Side-chain recognition between a minibinder and Retrotransposon Gag-like protein 8C

A lone tyrosine, accompanied by two phenylalanines, stands out among the leucines and isoleucines of the site considered here on human Retrotransposon Gag-like protein 8C. Its partner is a 70-residue helical minibinder, examined as a ranked series of variants. All structures and outcomes come from a prediction model, not from measurement, and real binding may differ.

Target sequence: MDGRVQLIKALLALPIRPATRRWRNPIPFPETFDGDTDRLPEFIVQTGSYMFVDENTFSSDALKVTFLITRLTGPALQWVIPYIKKESPLLNDYRGFLAEMKRVFGWEEDEDF

Starting binder sequence: NEREELRREMKEQAREMLEIVGLEDEEKRGELEEIIDEVIEEAVEEGESLLAIIIDMHFAILKFIINNLQ

This is the structural model for those sequences.
Amino acid sequence: MDGRVQLIKALLALPIRPATRRWRNPIPFPETFDGDTDRLPEFIVQTGSYMFVDENTFSSDALKVTFLITRLTGPALQWVIPYIKKESPLLNDYRGFLAEMKRVFGWEEDEDF
Amino acid sequence: NEREELRREMKEQAREMLEIVGLEDEEKRGELEEIIDEVIEEAVEEGESLLAIIIDMHFAILKFIINNLQ
Repeated sequence: MDGRVQLIKALLALPIRPATRRWRNPIPFPETFDGDTDRLPEFIVQTGSYMFVDENTFSSDALKVTFLITRLTGPALQWVIPYIKKESPLLNDYRGFLAEMKRVFGWEEDEDF
Repeated sequence: NEREELRREMKEQAREMLEIVGLEDEEKRGELEEIIDEVIEEAVEEGESLLAIIIDMHFAILKFIINNLQ
């Protein structure tokens, strides 16, 4: 197993023990996303619903994008690593980050130009 | 209390991740543990929810490892 894949798995297994003691959000904690195009709509809905119900926690675009990143695994996490290294403006732009995910993983037979 | 348990758990997981990636250097481990402490203390002072603290700490650990594996 590739050492970078093992790192990524370890980071994502890092859990996100959000809450053995505090049950604040009726939406289930979102599942991870590994880049499977068929699962991207579910991922967007699950994470968006989770954050919407807990808007006091998710008060900034930066935290929203960071939350999405904690849900990435496999190829999706590997894809985002360069953005983290170069501190892309998308890390502070929730809608822009989602749009980029859609282009990369999901909705893209139909690219915008 | 809950904060101290979180601090201990995150440091434990950070140590495991450093071992997996081969950063067993005491200096690097110490640096990451200081970052974890700072994130927790700042988040508590700002009144962040427990979930936000965990998310911020997860990202801080990820960023540290990315920057140190070069």

The binder's third helix supplies most of the starting interface, with help from the first. Each candidate mutates the working design, the best binder so far, and is compared with it.

The first candidate combines Leu51Phe and Leu62Phe in the third helix. Leu51 rests against target Tyr50 and Phe58, and Leu62 against target Leu11. Predicted binding is essentially unchanged, and neither mutation is kept. Phe51 additionally reaches target Ile16, Trp23 and Thr57, and Phe62 adds target Ile8, Ile69, Leu77 and Ile84, so wider contact need not bring an advantage.

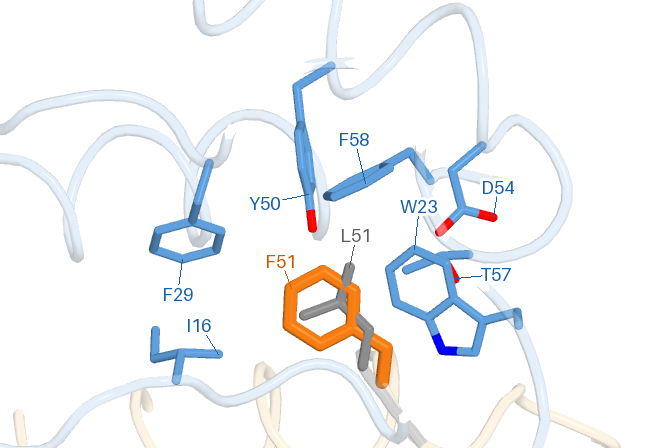
Leu51Phe near target Trp23, Tyr50 and Phe58, with the old side chain gray, the new one orange and target residues blue. Only one of the repeated predictions is pictured each time, with dashes for its possible hydrogen bonds; some don't hold up in repeat predictions, and the text doesn't count them.

Gln13Arg alters a first-helix residue that grazes target Leu14, Pro15 and Arg17, while Ser49Asn replaces a loop serine hydrogen-bonded to target Thr57. The pair is computed to be unfavorable and is dropped. The binder cannot be placed reliably, so contacts offer no explanation.

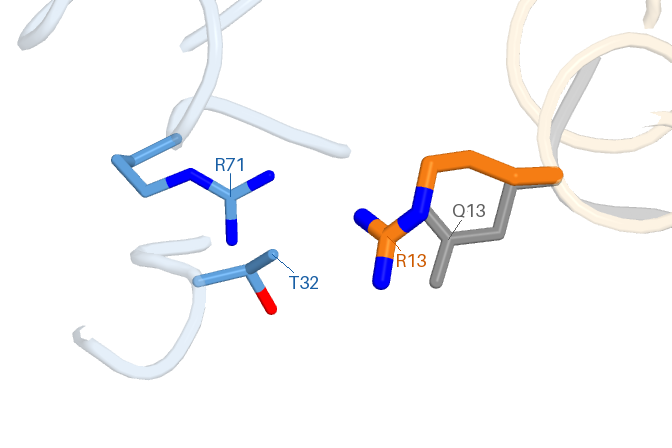
Gln13Arg with target Thr32 and Arg71, the old binder superimposed on the new pose.

Glu2Asp comes with Ile55Tyr. Glu2, in the first helix, only brushes target Arg22, whereas Ile55, in the third, nestles among target Phe58, Leu63, Thr66 and Phe67. This candidate is expected to be a weaker binder and is set aside. Its pose is uncertain. Tyrosine may be too large or polar for the isoleucine's niche, but the mutations are not tested separately.

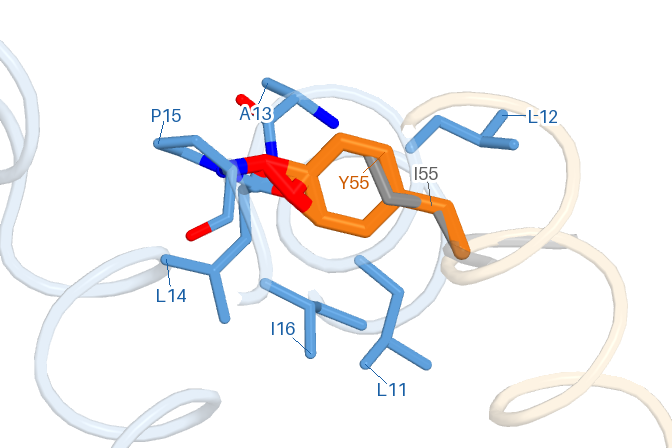
Ile55Tyr with target Leu11 through Ile16, the old binder superimposed on the new pose.

Leu51Ser and Leu62Phe revisit the leucines that meet target Tyr50 and Phe58, and target Leu11, respectively. Predicted binding is reduced, and both leucines stay. No dependable pose emerges, but only position 51 differs from the first candidate, suggesting that serine gives up useful hydrophobic packing.

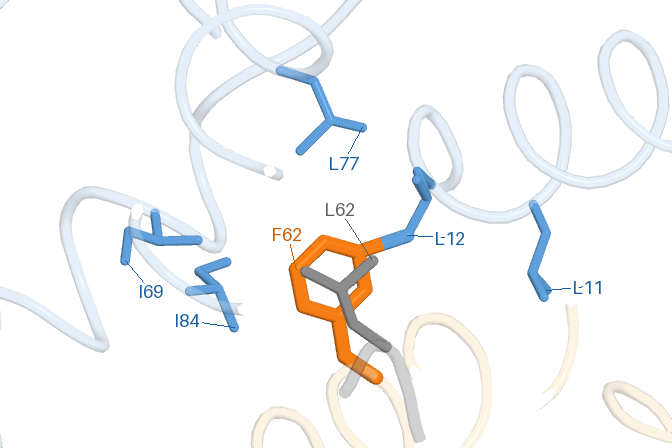
Leu62Phe among target Leu11, Ile69, Leu77 and Ile84.

Ser49Asn, at the hydrogen bond to target Thr57, is next paired with Phe59Val, which removes a third-helix ring lying against target Thr66, Ile69 and Ile84. The combination is computed to be unfavorable and is discarded. The complex is uncertain; valine may leave the ring's space unfilled, though neither mutation is isolated.

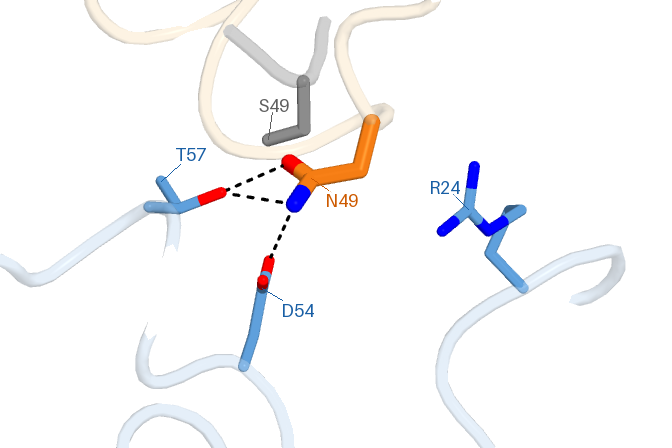
Ser49Asn near target Arg24, Asp54 and Thr57.

Leu51Met alone replaces the leucine beside target Tyr50 and Phe58. Predicted binding is about the same, so leucine remains. Methionine plausibly preserves the hydrophobic character, although the pose is too doubtful to show how.

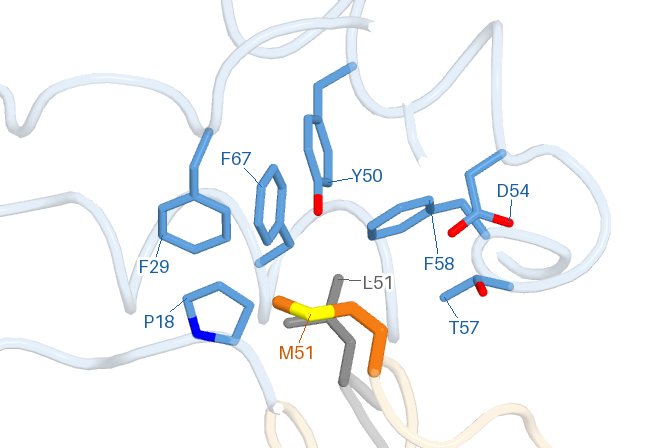
Leu51Met near target Tyr50, Thr57 and Phe58.

Leu69Phe changes a residue in the binder's terminal loop that leans on target Leu7. The candidate is expected to be a stronger binder and becomes the working design. The ring itself only skims Leu7, so local packing does not explain the gain. Elsewhere, binder Ile20, Val21 and Leu62 pick up target Pro15, Leu14 and Leu77, respectively, while binder Met17 leaves target Leu11.

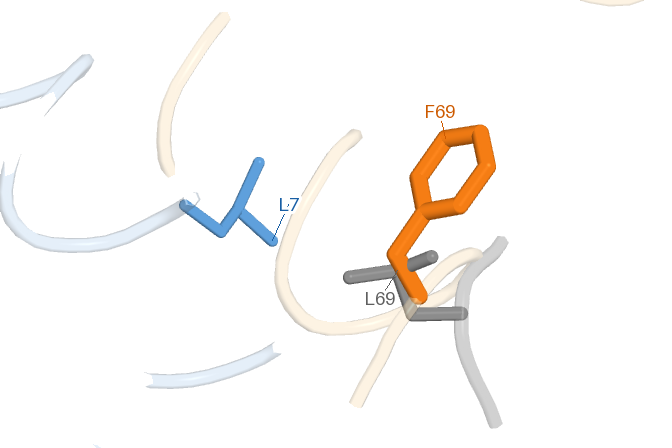
Leu69Phe beside target Leu7.

Ile20Ala shortens a first-helix side chain touching target Ala13, Leu14 and Pro15. The mutation is computed to be neutral and is not adopted. Alanine makes only glancing contact with target Ala10 and Leu14, which suggests that bulk here is dispensable, though a new salt bridge from binder Glu9 to target Arg22 may compensate.

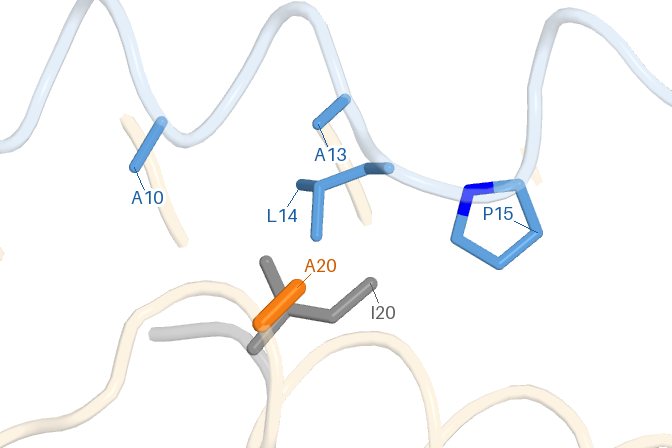
Ile20Ala with target Ala10, Ala13, Leu14 and Pro15.

Leu50Ser acts at the start of the third helix, where leucine lies against target loop residues Ala19 and Thr20. Predicted binding is greatly improved, and the serine is carried forward. It scarcely reaches Ala19, but at the helix's other end binder Ile65 gains target Arg4 and Ile8, and binder Phe69 also meets Arg4. A small polar residue beside the loop may let the whole helix settle better.

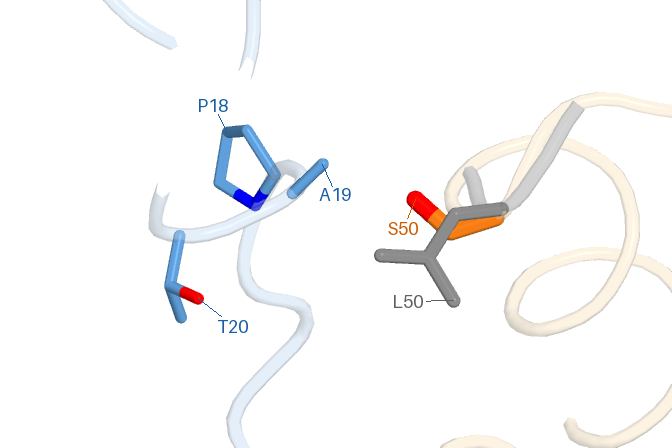
Leu50Ser beside target Pro18, Ala19 and Thr20.

Ser49Asn now accompanies Asp56Leu. Ser49 hydrogen-bonds to target Thr57, and Asp56, in the third helix, lies at the edge of target Leu63. The pair is computed to be favorable, and both enter the working design. Asn49 keeps the hydrogen bond and adds packing against Thr57, while Leu56 takes over contact with Leu63 from binder Ile55. Exchanging a charge for a hydrocarbon beside a leucine is a plausible benefit, but the credit cannot be divided.

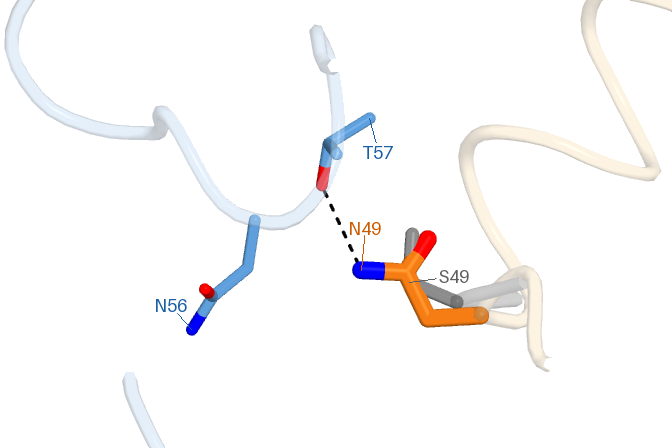
Ser49Asn beside target Asn56 and Thr57.

Gln13Arg and Leu51Met are tried together. In the working design, Gln13 has no persistent partner and Leu51 touches target Thr57. Predicted binding is little changed, and neither is retained. Arg13 hydrogen-bonds to the backbone of target Pro15 and Arg17, and Met51 extends to target Ile16, Arg17 and Pro18. Repulsion between the two arginines may offset these additions.

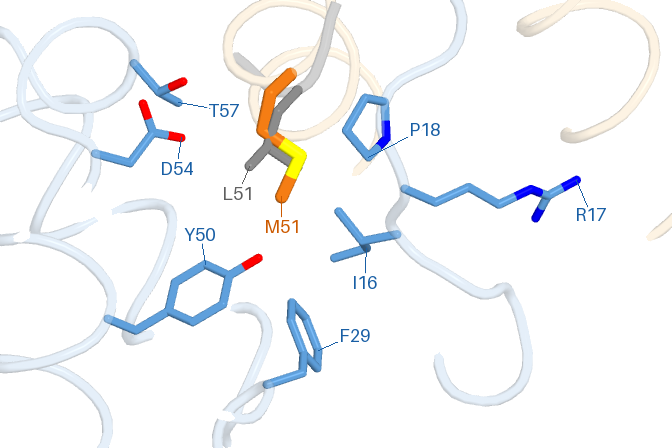
Leu51Met among target Ile16, Arg17, Pro18 and Thr57.

Ile65Leu reshapes a third-helix side chain that fits against target Arg4, Leu7 and Ile8. A weaker binder is expected, so isoleucine stays. Of those partners leucine keeps only Leu7, and binder His58 loses its packing with target Leu11. Isoleucine's branching close to the backbone seems to suit this target helix better.

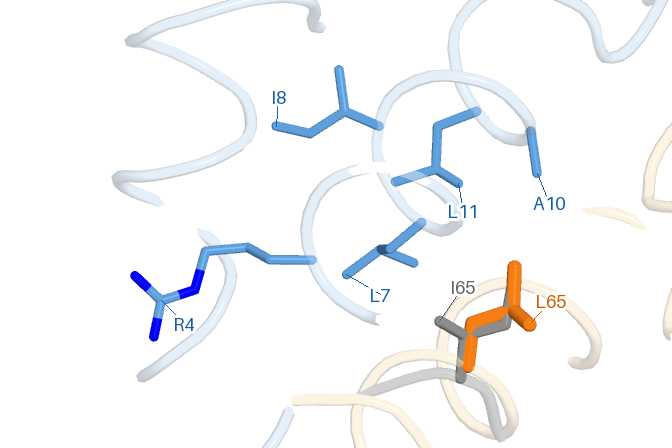
Ile65Leu against target Arg4, Leu7 and Ile8.

Asn67Glu puts a charge at the end of the third helix, where asparagine lightly touches target Lys85. The effect is computed to be neutral, and asparagine remains. The glutamate lies near the like charge of target Glu87, perhaps balanced by a new salt bridge between binder Glu2 and target Arg22.

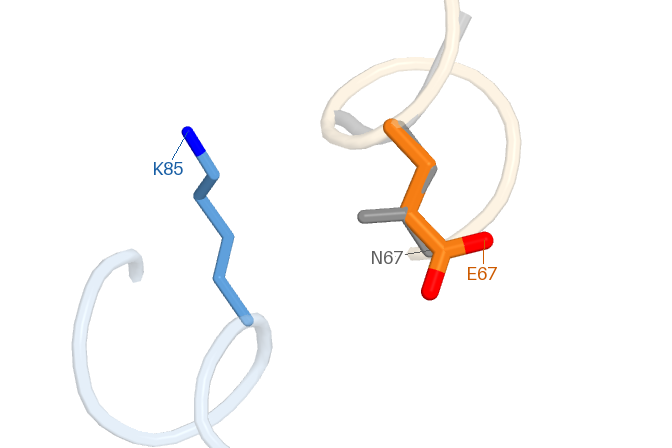
Asn67Glu near target Lys85.

Ile20Ala returns alongside Ile54Ser. Ile20 contacts target Leu14, while Ile54, in the third helix, just reaches target Ile16 and Arg17. Predicted binding is slightly improved, and both are kept. Ala20 still meets Leu14, and binder Ser54 and Gln13 form hydrogen bonds to the backbone of target Arg17. Serine may suit that exposed backbone, but although Ile20Ala was neutral earlier, neither mutation is isolated in this background.

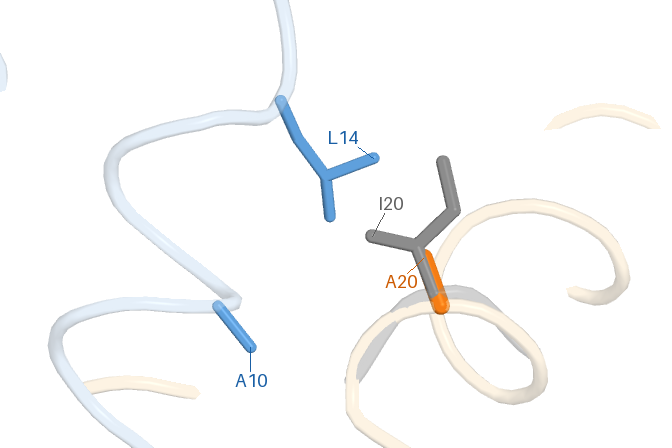
Ile20Ala beside target Ala10 and Leu14.

The best design overall carries Ile20Ala, Ser49Asn, Leu50Ser, Ile54Ser, Asp56Leu and Leu69Phe. It is expected to be a far stronger binder than the start, and its interface is modelled with confidence.

Final binder sequence: NEREELRREMKEQAREMLEAVGLEDEEKRGELEEIIDEVIEEAVEEGENSLAISILMHFAILKFIINNFQ

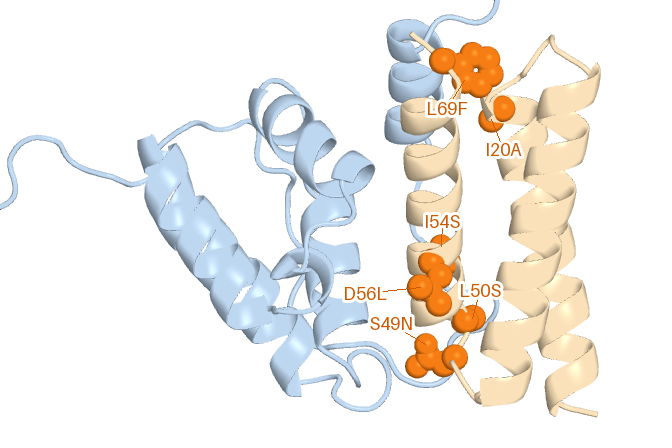
The final complex, with the target pale blue, the binder pale orange and side chains that differ from the start as orange spheres.

The predictions favor a hydrophobic helical face against this target. Binder Ile55 and Leu56 cover the patch around target Leu63, binder Phe59 and Ile66 flank target Ile84, and binder His58, Ile61 and Leu62 gather around target Leu11. Isoleucine is preferred to leucine at binder position 65, phenylalanine to leucine at 69, and a hydrophobic side chain to serine at 51.

Along the target loop from Arg17 to Thr20, the predictions favor small polar residues that can bond to backbone, clearly at binder position 50 and tentatively at 54. At the rim, binder Asn49 hydrogen-bonds to target Thr57, and binder Glu16 and Lys63 pair with target Arg17 and Glu87. Tyrosine at binder position 55 and valine at 59 are best avoided, though each was seen only with another mutation. Candidates that add bulk at 51 and 62, or place a like charge beside target Arg17 or Glu87, bring no predicted gain.